Designing an antibody Fv against a DUF2007 domain-containing protein

The target is a DUF2007 domain-containing protein from Bacteroidota: MAADELIHIYSGSFLNAQFVANVLDENNIKCMVKDDYQNSIIAGWVSPGSENSVRVFVAKKDVEAAKEVIKNARD

The starting antibody Fv is: VH: QVQLQESGPGLVKPSETLSLTCTVSGFSISNSHLSWIRQPPGKGLEWIGYIDGGGYPEFHSPLKSRVTISVDTSKNQFSLKLSSVTAADTAVYYCAKDDERARVDFFNTNWLAYWGQGTLVTVSS VL: DIQMTQSPSSLSASVGDRVTITCRASENILDDLAWYQQKQGKAPKLLLYAADNRADGVPSRFSGSGSGTDYTLTISSLQPEDFATYFCQHDLYTPWTFGQGTKLEIK

Backbone model:
């Protein structure tokens, strides 16, 4: 993916990020998942149990579809 | 109770670095979307950038090369640095926080429910 | 980047009037639209989020509508404290741009 094509759509816990990634995969939407827990520890401001350490990205072209499928799966 | 307060010098010389601090209380920085917004006198609002709940900043592209956003959780502070300023950077600067209760659970959103009172920064020789 | 265009840029109205302000996005923003009220010399205040949800403490005379690219803020019966500048903002993906603002003045 070109650098301008990835859009950060979600930050959260590992479990919630995994749910988001699974919903996207079930709908044939590729995503990238970054687990930044180690970076938070290294930077020295990690509170134990930080819930926002995992980020999910999709291509810009997929943002509308991603939002729709995630919204529908939540319901 | 959520509180945000901007502080920093009101006058900055051209080509220098504008440096502002937002002191916060009543919430955890690590679980918040914290934004910097500016408003030139008599003009509209411009979103500068934010830091997400995981501690990762994103910036408005035209400003990206000049902007640093950082946090110090031990001091409850959220900071903005803008380098190489010109008169075009004269504005009221606000820090603001989302309301996580209004956040759609599985898609990042950023409705700025809490604002500081703002601080005017003038760039002048 | 998504561009947000408000209409009108300014308007004059009387207490008791029904006022409508529109916001158009350059692409579908999937109801990810907020409205803010800013009184002169003050910070903006969140009025509506997700197109049509009122923030805590916002009077029921403020309502939102629209979908896709076209959104509307309505004040059903204008009060003296409602004279202010109003901004829309999308929050679909960064940058979360604002509209240019609509100044509401007393007639």

Residues are numbered sequentially along each chain, without an antibody numbering scheme. Every structure and outcome here is a computational prediction, and none comes from an assay.

The site combines strands and helices of the target. At the start, heavy-chain CDR-H2 lies by target H8, S11, N52 and R55, while CDR-H3 reaches from strand residues I9 and Y10 to helical F19, V20 and R74. The light chain meets target I7 and the helical stretch from K60 to K67. Each step changes the parent sequence, meaning the best design so far.

1. Heavy-chain G53K and light-chain L92F make the modelled interaction stronger. The lysine rests against target N52, which glycine only grazes. The phenylalanine keeps leucine's contact with target V63, extends to E64 and K67, and hydrogen bonds to K67 through its backbone. Heavy-chain D105 also gains a salt bridge to target K71, while heavy-chain N108 loses its hold on target I9. Broader coverage may explain the gain, and both substitutions enter the parent sequence.

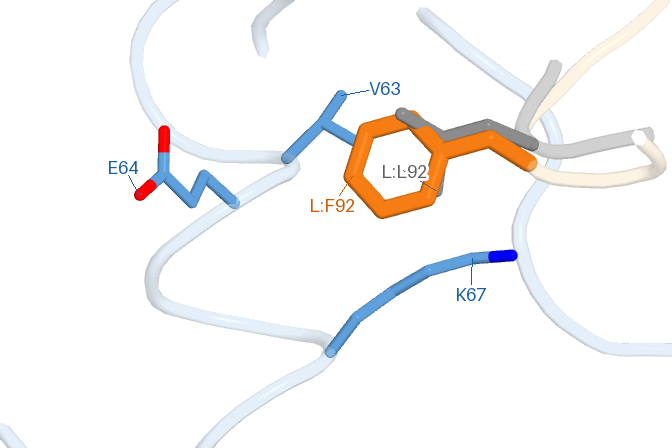
Light-chain L92F beside target V63, E64 and K67, with the old side chain gray, the new one orange and target residues blue. These views use one predicted model apiece and draw its polar contacts as dashes; the description keeps to bonds found in a majority of the models.

2. Heavy-chain Y56K and F107W, with light-chain L30H and D32Y, are predicted to be severely damaging. The variant cannot be placed reliably on the target, so only the old contacts offer clues. Light-chain D32Y removes the charge that pairs with target K67 and K71, and heavy-chain Y56K puts a positive charge where tyrosine lies against target R55. The parent sequence stays.

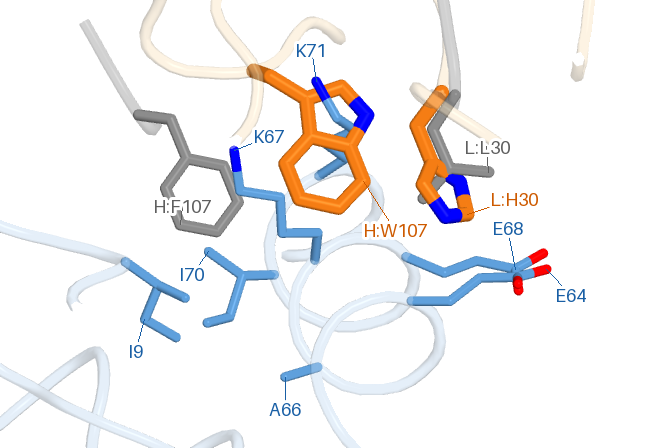
Heavy-chain F107W and light-chain L30H, laid onto the parent's pose near target I9, E64, K67 and K71.

3. With heavy-chain G54K and D105S, the modelled interaction gets much weaker, and the pair is dropped. Again no dependable structure emerges. Serine cannot keep aspartate's salt bridge to target K71, and lysine may crowd the loop where glycine brushes target N52.

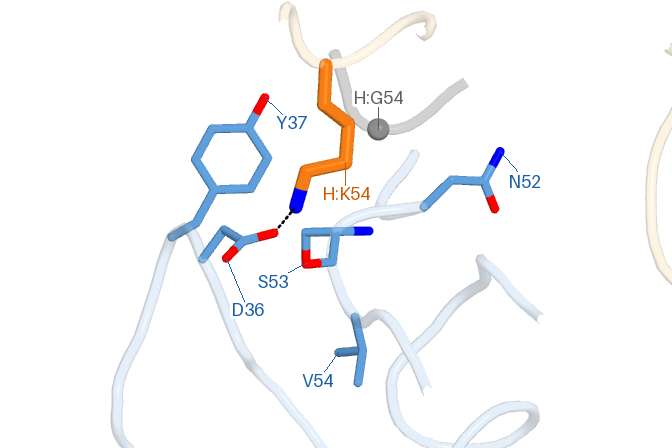
Heavy-chain G54K with target D36, Y37, N52, S53 and V54.

4. Heavy-chain V104D, D105E, F107L and N108L are together predicted to be advantageous. D104 forms a salt bridge with target R74, where valine has no lasting contact. E105 trades the bridge to target K71 for a hydrogen bond from its backbone to N16. L107 gives up target I9 and Y10 but stays against K67, I70 and K71, while L108 settles on target H8 and I9 and pairs with the I9 backbone. Charge matching and nonpolar fit could both contribute, and all four are carried forward.

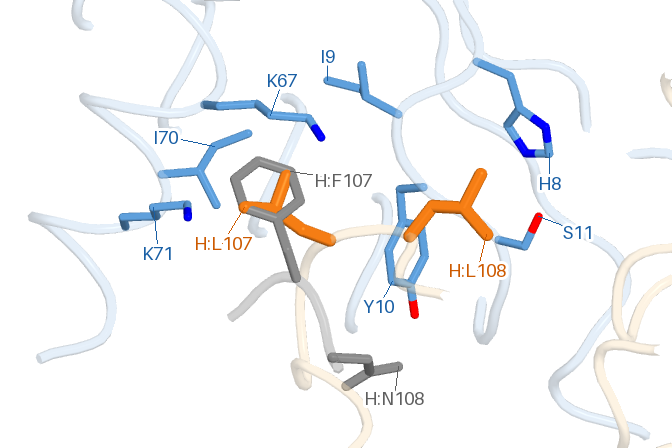
Heavy-chain F107L and N108L among target H8, I9, Y10, K67, I70 and K71.

5. Heavy-chain Y56R and L108F weaken the modelled interaction sharply. Arginine gains a salt bridge to target D36, but loses tyrosine's hydrogen bond to S40 and brings its positive charge close to R55. Phenylalanine keeps leucine's contacts and adds target Y10. Repulsion is a plausible cause, though the larger ring could also fit poorly. Neither is kept.

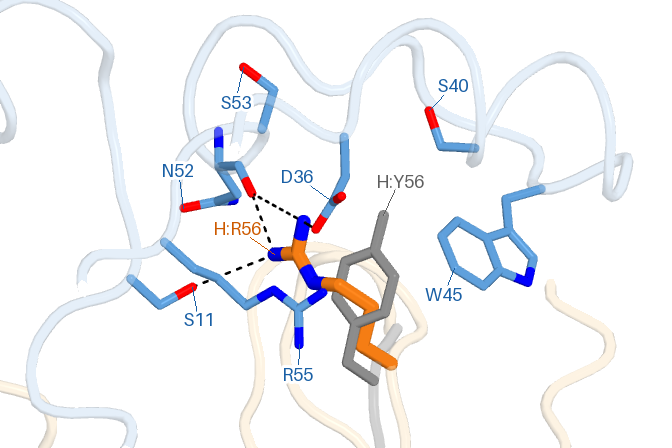
Heavy-chain Y56R near target D36, S40, N52 and R55.

6. Heavy-chain K53S, E105D and L107F, plus light-chain D32Y, are predicted to be highly damaging and are discarded. Serine scarcely reaches target N52, heavy-chain 105 loses its backbone bond to target N16, and phenylalanine touches the same residues as leucine. The tyrosine leans on target K67 but forfeits the salt bridges to K67 and K71, which may be the main cost.

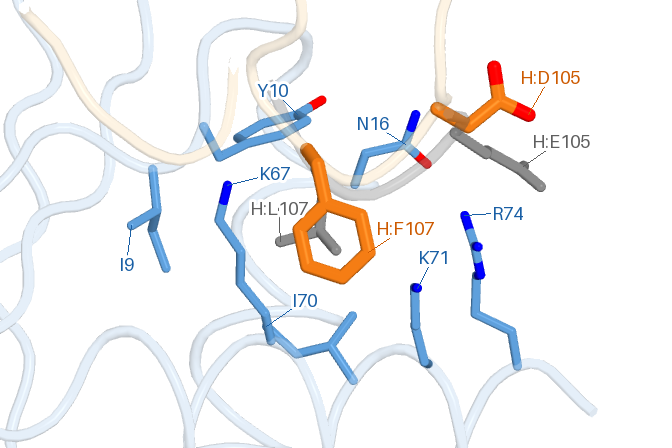
Heavy-chain L107F and E105D with target Y10, N16, K67, I70 and K71.

7. Combining heavy-chain G55A, Y56N and F106Y with light-chain L30Y leaves the modelled interaction far weaker. Alanine only skims target D36, asparagine lacks the hydrogen bond to target S40, and the light-chain tyrosine loses leucine's contact with target K67. Heavy-chain Y106 keeps the same neighbours, although its hydroxyl may be unwelcome near nonpolar target F19 and V20. The parent sequence is unchanged.

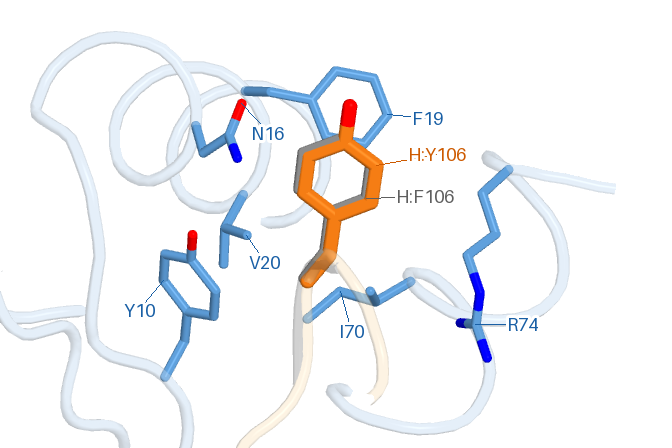
Heavy-chain F106Y among target N16, F19, V20 and R74.

8. Heavy-chain H33F and K53G, with light-chain D32E and Y93D, are predicted to be damaging. Phenylalanine picks up target S11, and glutamate preserves the bridges to target K67 and K71. However, glycine largely lets go of target N52, and aspartate swaps the ring's contact with target I7 and K60 for a salt bridge to K60. The lost surface may outweigh the new charge pair, and the set is left behind.

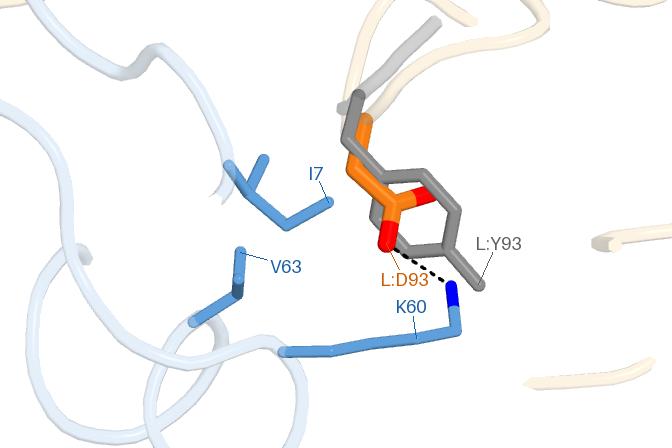
Light-chain Y93D beside target I7, K60 and V63.

9. After heavy-chain K53Y and E105G and light-chain D32F and F92H, the modelled interaction is much weaker, so none is retained. Without a trustworthy placement, the explanation is tentative. The acid facing target K67 and K71 is gone again, a more polar ring replaces the one over target V63, and glycine may loosen CDR-H3.

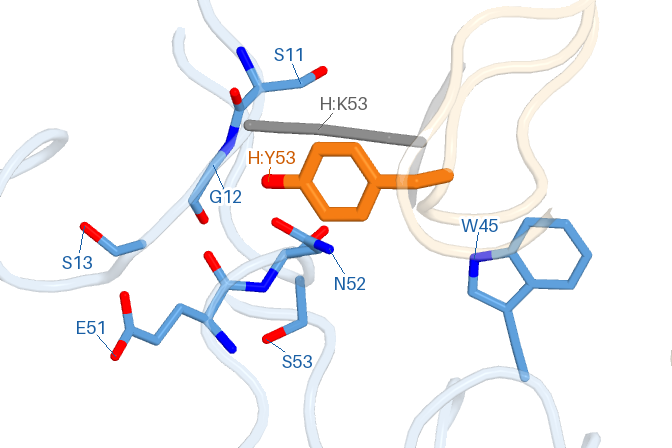
Heavy-chain K53Y, laid onto the parent's pose near target S11, W45 and N52.

10. Light-chain D91I alone strengthens the modelled interaction and joins the parent sequence. Aspartate makes only glancing contact with target K67, whereas isoleucine's backbone hydrogen bonds to it. Further off, heavy-chain Y50 bonds to target H8, and heavy-chain D52 and G54 engage target R55, as heavy-chain Y56 leaves target D36 and S40. Since the new bond comes from the backbone, the side chain probably helps indirectly, perhaps by settling its loop.

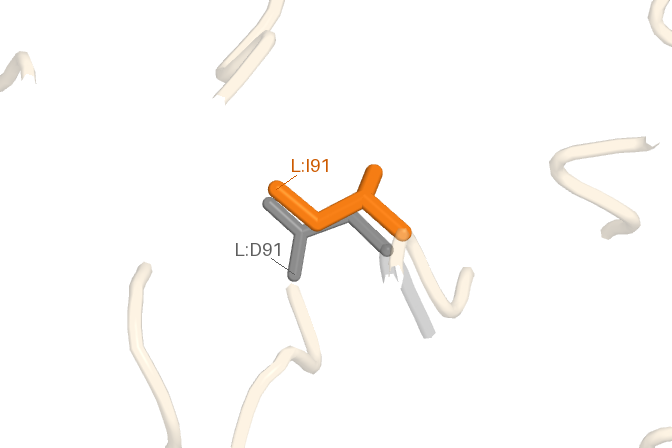
Light-chain D91I, with no target residue close enough to be drawn.

11. Heavy-chain G55N with light-chain L30F is predicted to be very damaging, and both are set aside. Asparagine makes only faint contacts, while its heavy-chain neighbours I51, K53 and G54 lose their interactions with target W45, N52 and R55, respectively. This suggests that the loop's shape depends on glycine. The light-chain ring may share the blame, since it misses target K67, as tyrosine does in step 7.

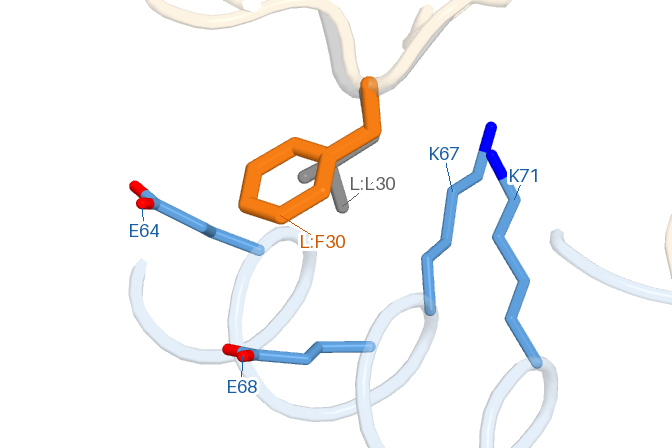
Light-chain L30F against target E64, K67, E68 and K71.

12. Heavy-chain R101S and light-chain D32E are predicted to be tolerated, with no clear gain. Neither arginine nor serine holds a steady contact with the target. Glutamate keeps the salt bridges to target K67 and K71 and lies along both lysines, while light-chain I91 loses its bond to K67. The parent sequence stands.

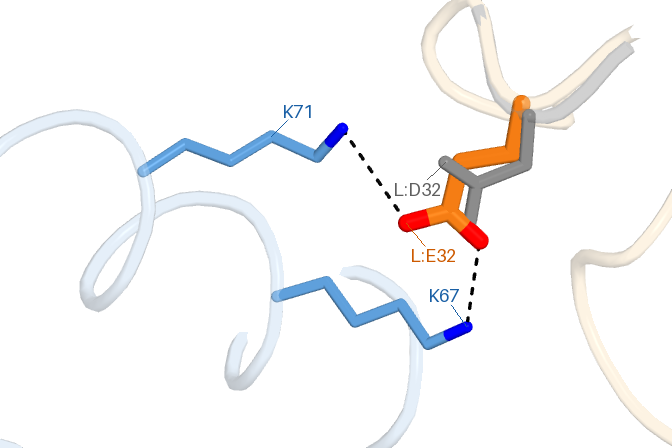
Light-chain D32E with target K67 and K71.

13. Heavy-chain K53S and L107F make the modelled interaction weaker and are not adopted. Serine still meets target N52, and phenylalanine adds target R74. Yet light-chain D32 loses its bridge to target K71, and light-chain I91 its bond to target K67. The bulkier ring may disturb the lysines that both antibody chains share, though this step does not isolate it.

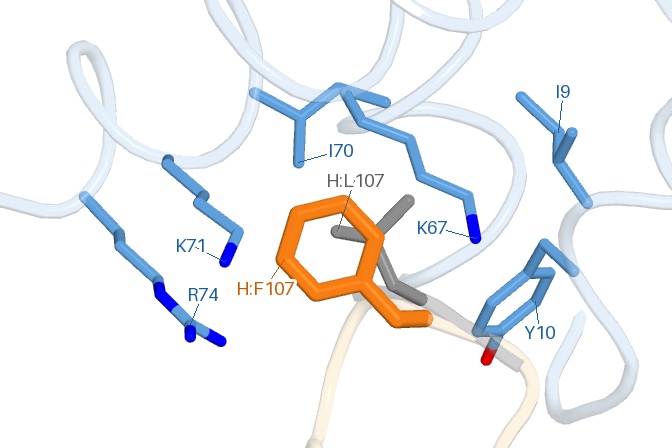
Heavy-chain L107F near target K67, I70, K71 and R74.

14. Light-chain D32E by itself leaves the modelled interaction about the same. The bridges to target K67 and K71 persist, and added side-chain contact with K67 comes with loss of the light-chain I91 bond. Charge seems to matter more here than length. The parent sequence keeps aspartate.

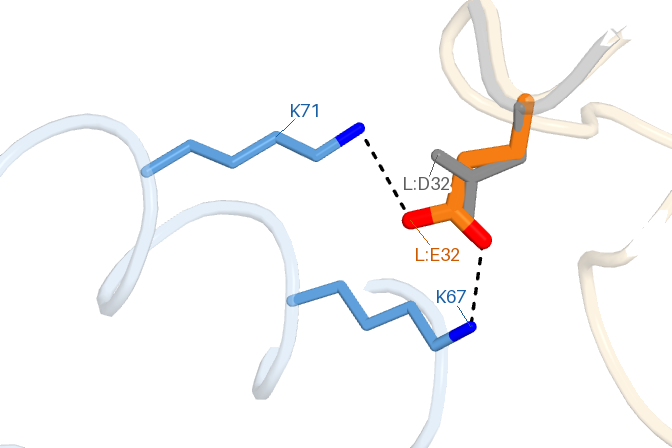
Light-chain D32E facing target K67 and K71.

15. Heavy-chain I51L, D52Q, Y56F and F106M are predicted to be damaging as a group. Leucine loses target W45, although the new phenylalanine reaches it. Glutamine keeps the hydrogen bond to target S11 but, being neutral, gives up the salt bridge to R55. Methionine still covers target F19 and V20, exchanging N16 for I70. The lost charge pair is one likely contributor, and the group is dropped.

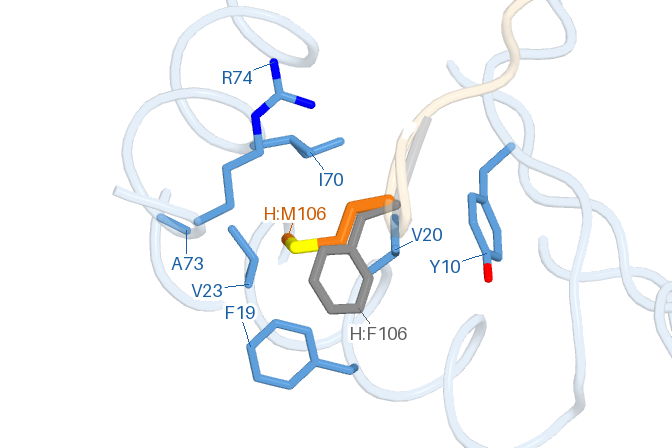
Heavy-chain F106M among target F19, V20, I70 and R74.

16. The modelled interaction gets weaker with heavy-chain L108N, a return to the starting residue. Asparagine keeps the backbone pairing with target I9 and adds hydrogen bonds to H8 and the S11 backbone. Meanwhile, heavy-chain Y50 loses its bond to target H8, and heavy-chain D52 and G54 lose theirs to target R55. The new bonds may not repay those losses and the cost of taking an amide out of water. Leucine stays.

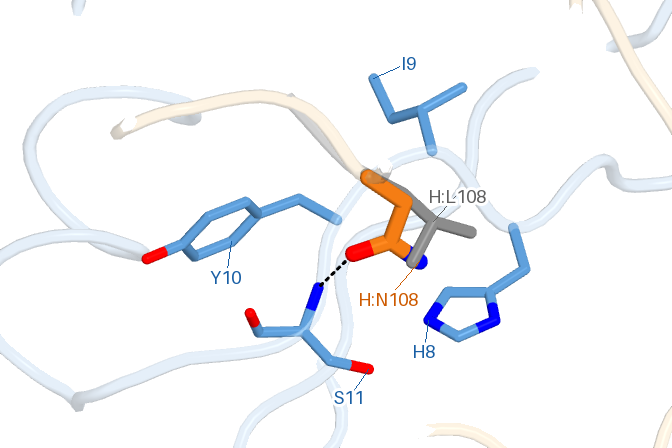
Heavy-chain L108N along target H8, I9, Y10 and S11.

17. On its own, heavy-chain R101S is predicted to be tolerated. Neither side chain engages the target consistently, which fits the essentially unchanged result. The parent sequence retains arginine.

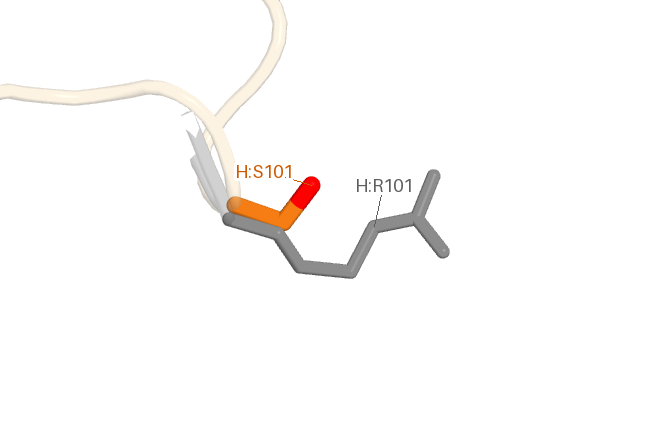
Heavy-chain R101S, with no target residue near enough to show.

18. Heavy-chain A102L makes little difference to the modelled interaction and is not carried forward. Neither residue has a lasting target contact. Heavy-chain Y50, I51 and D52 lose interactions with target H8, W45 and R55, and the contacts do not explain why this costs so little.

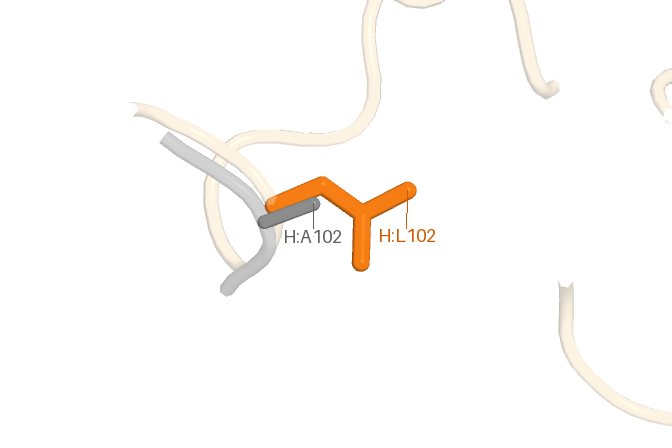
Heavy-chain A102L, with no target residue within drawing distance.

The best design overall comes from step 10, and its predicted binding is far stronger than that of the start, with a confidently modelled interface. It carries heavy-chain G53K, V104D, D105E, F107L and N108L, and light-chain D91I and L92F.

Its sequence is: VH: QVQLQESGPGLVKPSETLSLTCTVSGFSISNSHLSWIRQPPGKGLEWIGYIDKGGYPEFHSPLKSRVTISVDTSKNQFSLKLSSVTAADTAVYYCAKDDERARDEFLLTNWLAYWGQGTLVTVSS VL: DIQMTQSPSSLSASVGDRVTITCRASENILDDLAWYQQKQGKAPKLLLYAADNRADGVPSRFSGSGSGTDYTLTISSLQPEDFATYFCQHIFYTPWTFGQGTKLEIK

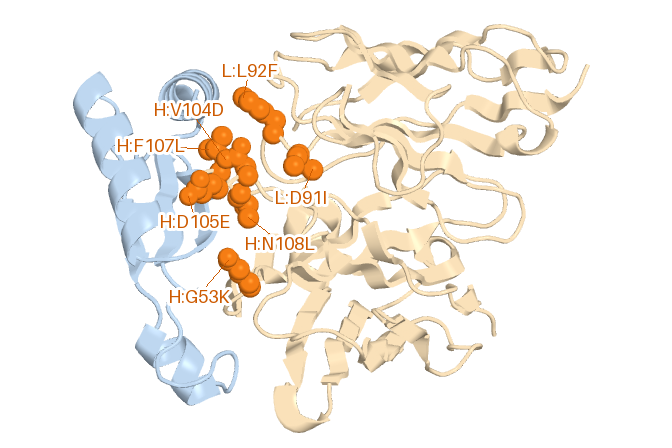
The whole final complex, with the target pale blue, the binder pale orange and side chains that differ from the start as orange spheres.

For this target, the predictions favor a nonpolar core flanked by acids. Heavy-chain F106 covers target F19 and V20, heavy-chain L107 meets target I70 and the nearby lysines, and heavy-chain L108 lies on target H8 and I9. Light-chain L30, F92 and Y93 extend that cover along the helix, and heavy-chain K53 reaches target N52. The acids face the target's positive charges: light-chain D32, or equally glutamate, at K67 and K71, heavy-chain D52 at R55, and heavy-chain D104 at R74. Among the retained substitutions, only leucine at heavy-chain 108 and isoleucine at light-chain 91 are supported by single changes.

The predictions disfavor aromatic rings at light-chain 30 and 32, a ring in place of heavy-chain L107, a positive charge at heavy-chain 56 beside target R55, and replacement of heavy-chain G54 or G55. These warnings all come from combined substitutions, so each is less certain than the preference for leucine over asparagine at heavy-chain 108.